# Mutating a nanobody against SdhE

The target was the FAD assembly factor SdhE from Pseudomonadota.

Target sequence: MSQVEHVLWPRNVVRWRSRRGILELDLILMPFFDAYYHHLTPDQRHLHQWLLSQADADLQKWIFRKDRDPDLDPLHLSWIDFVSESVPSPII

Starting nanobody, numbered sequentially: QVQLVESGGGLVQVGGSLRLSCVVSGSVSRLRRMGWYRQAPGKRREMVADIASNGLPVYAGSVKGRFTISRDNAKKTSYLQMNNVKPEDTGVYYCRLVLNGDYWGQGTQVTVSS

Computed backbone of the complex, before any changes:
Amino acid sequence: MSQVEHVLWPRNVVRWRSRRGILELDLILMPFFDAYYHHLTPDQRHLHQWLLSQADADLQKWIFRKDRDPDLDPLHLSWIDFVSESVPSPII
Amino acid sequence: QVQLVESGGGLVQVGGSLRLSCVVSGSVSRLRRMGWYRQAPGKRREMVADIASNGLPVYAGSVKGRFTISRDNAKKTSYLQMNNVKPEDTGVYYCRLVLNGDYWGQGTQVTVSS
Repeated sequence: MSQVEHVLWPRNVVRWRSRRGILELDLILMPFFDAYYHHLTPDQRHLHQWLLSQADADLQKWIFRKDRDPDLDPLHLSWIDFVSESVPSPII
Repeated sequence: QVQLVESGGGLVQVGGSLRLSCVVSGSVSRLRRMGWYRQAPGKRREMVADIASNGLPVYAGSVKGRFTISRDNAKKTSYLQMNNVKPEDTGVYYCRLVLNGDYWGQGTQVTVSS
């Protein structure tokens, strides 16, 4: 496992980047930030920083349409799945 | 209907260990996020540990290194292993399941005595 080399964003920047202005993303990313962010390890915070750096179209594709690029880093894929479960889904 | 049944609570000495279990029953084909929360008298309910369906956990800072959350999807069960317990761990522990909303158990009392 590679050491994380990037400096973590200040908490207020993460909060700012969590609000995308798109209802379906805001209903996931804002509650996730409020409920989980302060509990994350530094490694998990870097994964979250990576996630928040992605384009809204990519986030929508990955989270809601489950359309994942086969070349996605397994750690990133796992993080997308972890974050996407913060919003309840219908009982199947 | 979906029901959550907690077990394993009780009295434990400081420094001791306790294991909580939460079994999900009812017509649920796929479990999502599960978690454990606790509430001490006069305080807000707070997250203790949380685990996504892919097995990744998150812990409150106050329990890291002492508590371990795990799940057995086949048994529809989550577990909270509490080690090296402290007086501040005293409270009612609630199981949480995330589906189309939040489902909560009735709570199980954990009391840490010296």

All structures and binding outcomes here came from computed predictions, not measurements.

## S29K

The binder's Ser29, in CDR1, had no lasting contact with the target. Predicted binding held about steady with lysine, so the starting sequence remained the working design. Lys29 found no partner either, which probably left its charge with little to do.

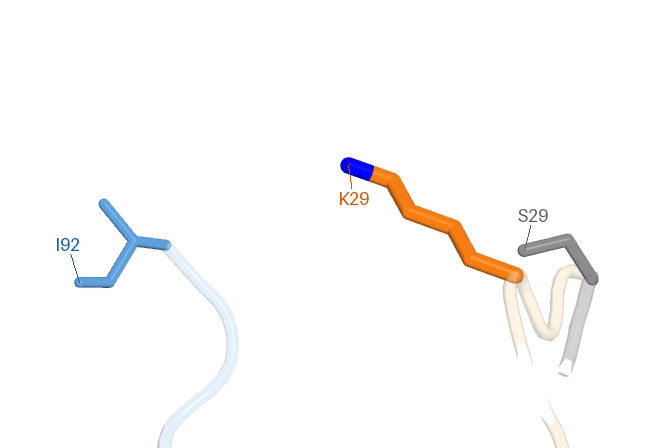
S29K near target Ile92, with the old side chain in gray, the new one in orange and target residues in blue. Each close-up shows one of several predicted models, with close polar atoms joined by dashes; the discussion ignores those that don't recur across predictions.

## G101F

The binder's Gly101, in CDR3, only grazed target Pro88. Binding was expected to stay roughly level, and the mutation was not kept. Aromatic rings can stack against proline, but this one made only glancing contact.

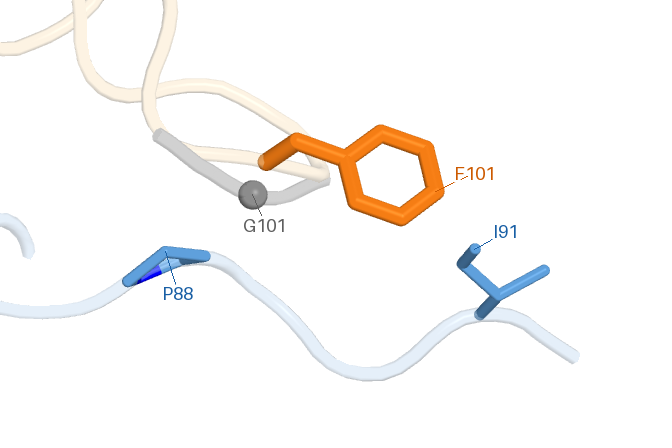
G101F with target Pro88 and Ile91.

## N54L

In CDR2, the binder's Asn54 hydrogen-bonded to target Ser78, including its backbone. The mutant was predicted to bind less favorably than the working design and was dropped. Leucine rested against target Asp81, and trading hydrogen bonds for a nonpolar group beside a carboxylate was probably a poor exchange.

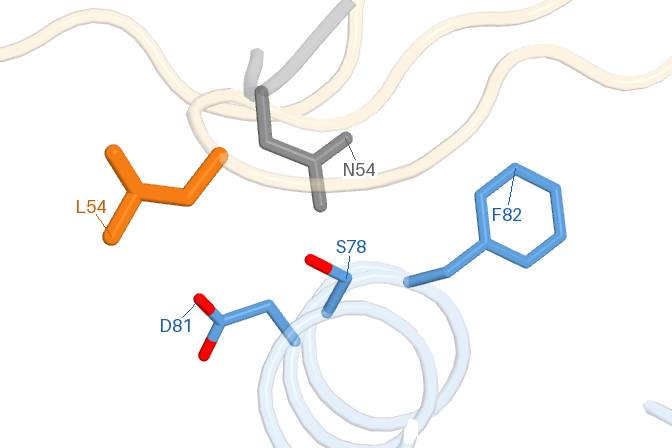
N54L with target Ser78, Asp81 and Phe82.

## A52R

The binder's Ala52, also in CDR2, lay against target Phe82. Arginine appeared to compromise predicted binding severely and was rejected. The mutant could not be placed reliably on the target, perhaps because a long, charged side chain did not fit where a methyl group had met the ring.

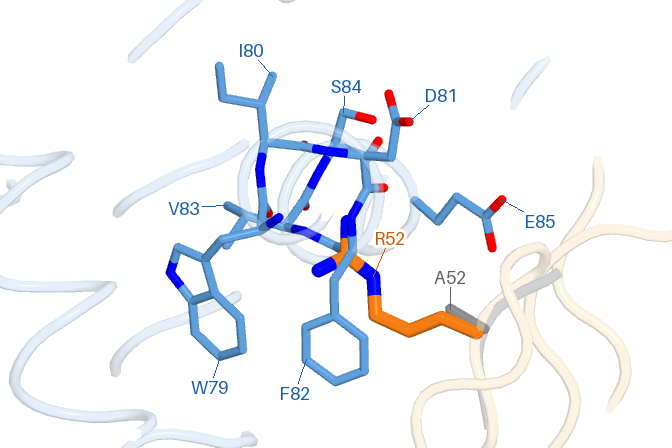
A52R laid onto the earlier design's pose, with target residues Trp79 through Glu85.

## S27D

The binder's Ser27, in CDR1, had no persistent target contact. Predicted affinity was essentially maintained with aspartate, and the working design stayed as it was. The new carboxylate seemed too distant from the target to matter.

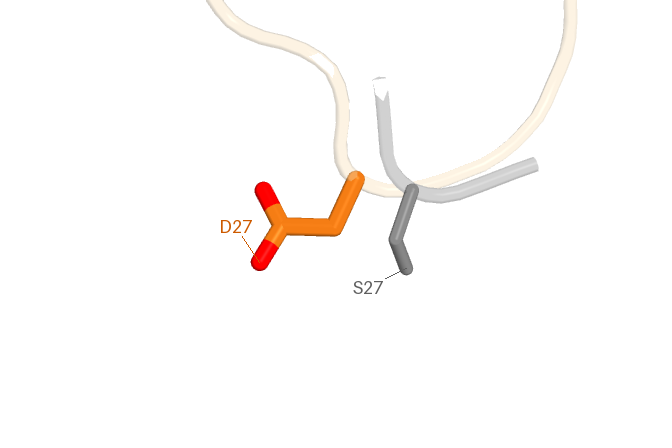
S27D, with no target residue close enough to be drawn.

## N54Y

This mutant put tyrosine in place of the binder's Asn54, the hydrogen-bonding partner of target Ser78. Predicted binding deteriorated sharply, and asparagine stayed. No trustworthy binding arrangement emerged. Together with the leucine result, this suggested that the site suited a compact polar group, and the ring's bulk may have added to the cost.

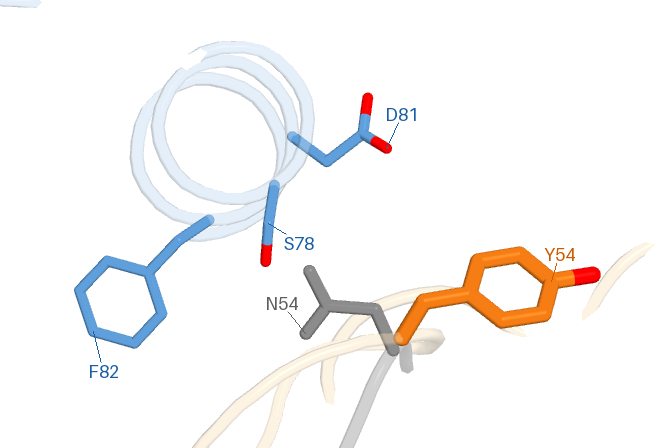
N54Y with target Ser78, Asp81 and Phe82.

## R33S

The binder's Arg33, in CDR1, lay across target Tyr36, Phe82 and Glu85 and hydrogen-bonded to the backbone of Phe82 and Glu85. With serine, binding was expected to increase, and this mutant became the working design.

Ser33 touched only target Glu85. However, binder Arg32 now reached target Ile92, and binder Arg96 gained a hydrogen bond to the backbone of target Ser86. Despite its many contacts, Arg33 may have been costly to bury beside aromatic rings.

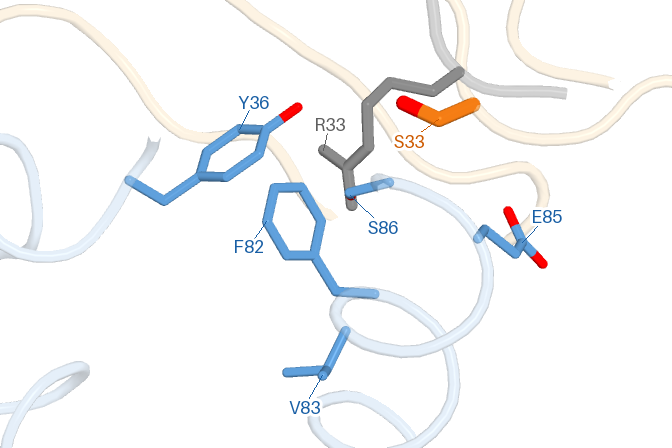
R33S with target Tyr36, Phe82, Glu85 and Ser86.

## V98I

In CDR3, the binder's Val98 nestled against target Ser86 and Pro88. The mutant was computed to bind far less favorably than the working design and was discarded. Isoleucine kept only Pro88, and the contacts just gained by binder Arg32 and Arg96 with target Ile92 and Ser86 disappeared. One extra carbon may have been enough to displace this stretch of the target.

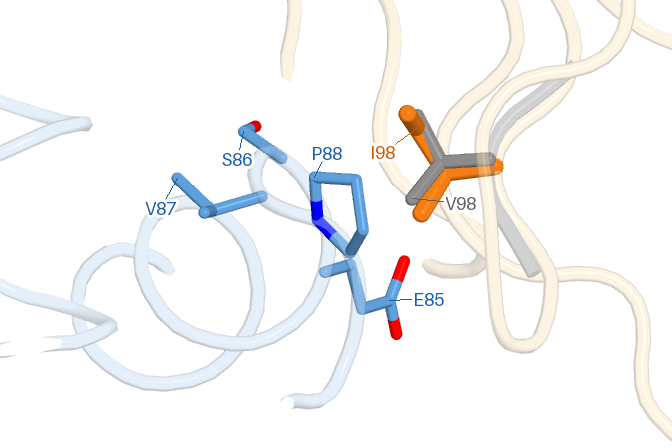
V98I with target Glu85, Ser86, Val87 and Pro88.

## D50N

The binder's Asp50, in CDR2, hydrogen-bonded to target Tyr36 and sat against both that ring and target Phe82. Asparagine appeared to boost predicted binding and was carried forward alongside R33S.

Asn50 kept the bond to Tyr36 and added one to target Ser86. Binder Ser33 also gained hydrogen bonds to Ser86 and the backbone of target Glu85, although binder Arg96 lost its bond to Ser86. A neutral amide can both donate and accept hydrogen bonds, and was probably easier to bury than a carboxylate.

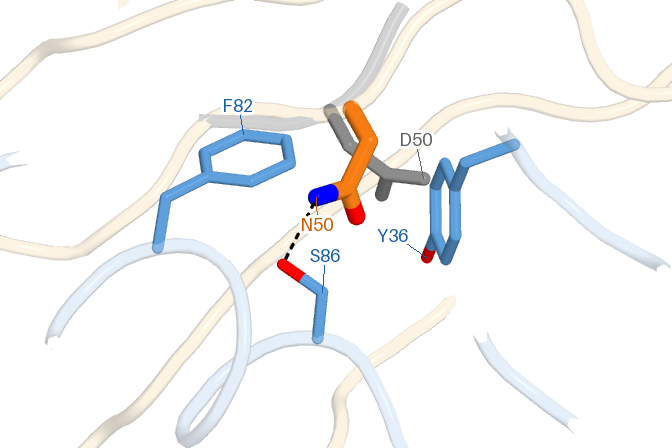
D50N with target Tyr36, Phe82 and Ser86.

## D102V

The binder's Asp102, in CDR3, leaned on target Pro88. Predicted affinity fell steeply with valine, so the mutation was not adopted. Val102 still met Pro88, but binder Ser33 lost its hold on target Ser86 and its backbone pairing with target Glu85. The damage seemed indirect, and the contacts did not reveal how it spread.

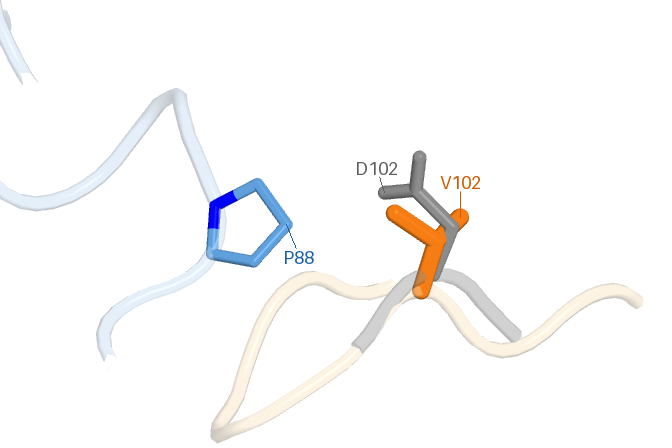
D102V with target Pro88.

## G101W

The binder's Gly101 still only brushed target Pro88. With tryptophan, predicted binding held about steady, and glycine was retained. Like phenylalanine, the larger ring hardly engaged Pro88, suggesting that side chains here pointed mostly into solvent.

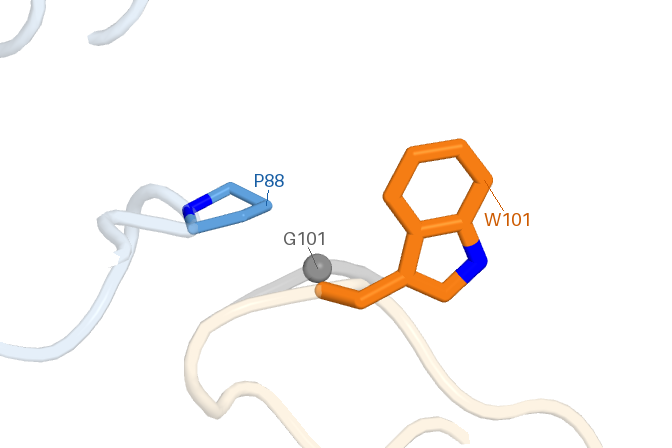
G101W with target Pro88.

## S53Y

The binder's Ser53, in CDR2, hydrogen-bonded to target Glu85 through both its backbone and its side chain. Binding was expected to decrease greatly with tyrosine, which was set aside. Only the backbone bond survived, and binder Asn100 lost contact with target Pro90. Tyrosine's hydroxyl presumably sat too far out to replace serine's.

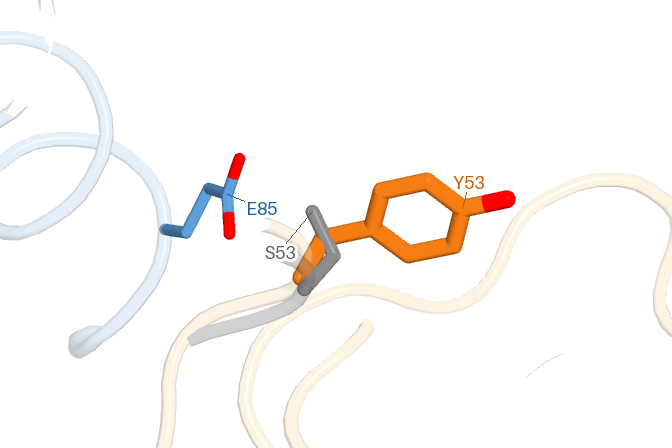
S53Y with target Glu85.

## V58G

In CDR2, the binder's Val58 fitted against target His39, Leu40 and Phe82. Modelled binding was much less favorable for the mutant, and valine stayed. Glycine only skimmed target Gln44 and Phe82, while binder Ser33 lost hydrogen bonds to target Glu85 and Ser86. Removing the side chain probably left a hydrophobic gap and loosened the binder's backbone.

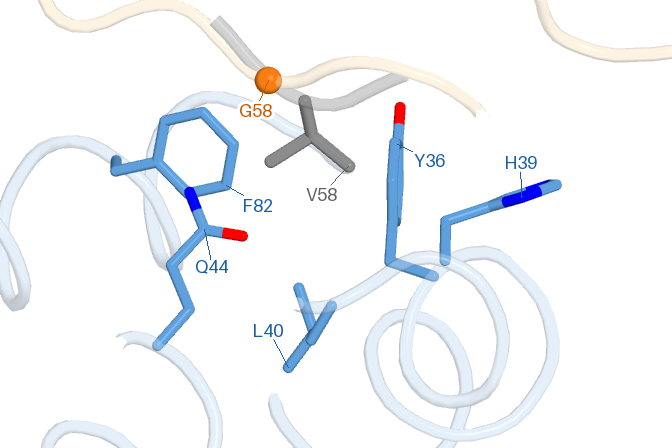
V58G with target His39, Leu40, Gln44 and Phe82.

## V98A

The binder's Val98 now contacted target Ser86, Val87 and Pro88. Alanine appeared to weaken predicted binding, and the working design was unchanged. Ala98 kept Val87 and Pro88 but no longer reached Ser86. Since the larger isoleucine had also lost Ser86, valine seemed the closest fit of the three.

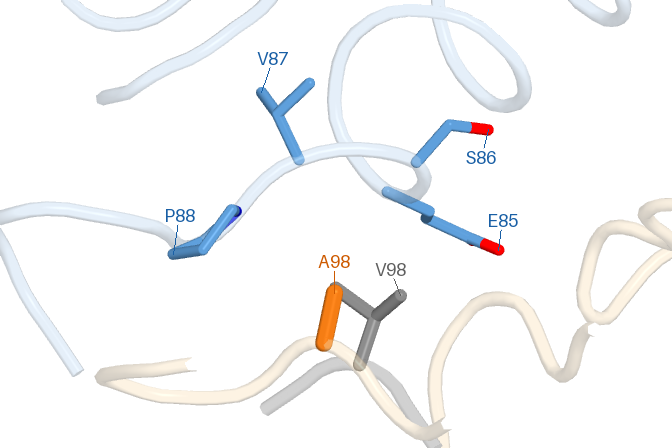
V98A with target Glu85, Ser86, Val87 and Pro88.

## S33L

The binder's Ser33 touched and hydrogen-bonded to target Glu85 and Ser86. Predicted affinity increased with leucine, and the mutant became the working design, with Asn50 retained.

Leu33 spread across target Tyr36, Phe82, Glu85 and Ser86 and kept a backbone hydrogen bond to Glu85. The bonds from binder positions 33 and 50 to Ser86 were lost. Leucine likely compensated by covering the rings that arginine had once reached, without burying a charge.

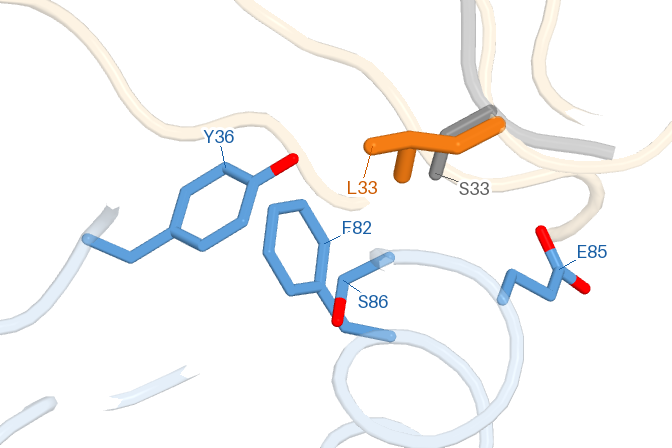
S33L with target Tyr36, Phe82, Glu85 and Ser86.

## D102V with Leu33 in place

The binder's Asp102, still resting on target Pro88, was again changed to valine. This time predicted binding held roughly steady, and the mutation was not kept. Val102 made little contact with Pro88, while binder Leu33 gained a backbone pairing with target Glu85. Leucine's packing may have withstood the change better than serine's hydrogen bonds had, a reminder that a mutation's effect can depend on the rest of the sequence.

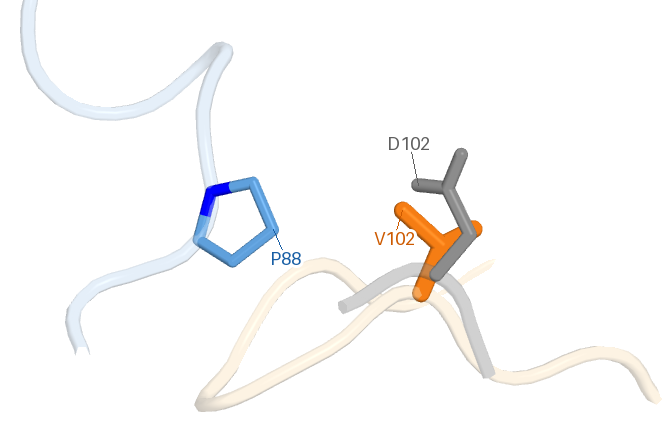
D102V in the Leu33 design, with target Pro88.

## The final design and what SdhE favored

The best design overall carried R33L+D50N. It was predicted to bind far better than the starting nanobody, with a confidently modelled interface.

Final sequence: QVQLVESGGGLVQVGGSLRLSCVVSGSVSRLRLMGWYRQAPGKRREMVANIASNGLPVYAGSVKGRFTISRDNAKKTSYLQMNNVKPEDTGVYYCRLVLNGDYWGQGTQVTVSS

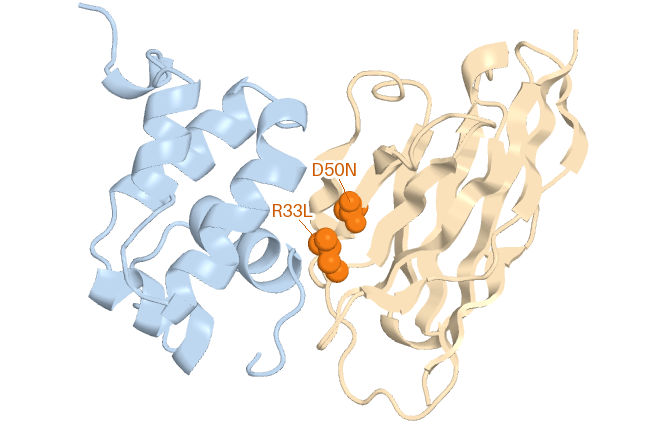
The whole final complex, with the target in pale blue, the binder in pale orange and the side chains that differ from the start as orange spheres.

The predictions favored uncharged side chains facing target Tyr36 and Phe82: hydrophobic leucine at binder position 33, a neutral amide at 50 and small alanine at 52. Valine was preferred at binder position 58, against target Leu40 and Phe82, and at 98, against target Val87 and Pro88.

Around this core, they favored compact polar groups, with binder Ser53 bonding to target Glu85 and binder Asn54 to the backbone of target Ser78. Binder Arg32 also bonded to the backbone of target Ser84 and Val87, and binder Arg96 to target Tyr36, though neither arginine was varied.

The predictions argued against bulky replacements at binder positions 52 to 54, stripping the side chain from 58, and resizing 98. Changes at 27, 29 and 101 offered no clear gain, and valine at 102 was at best neutral.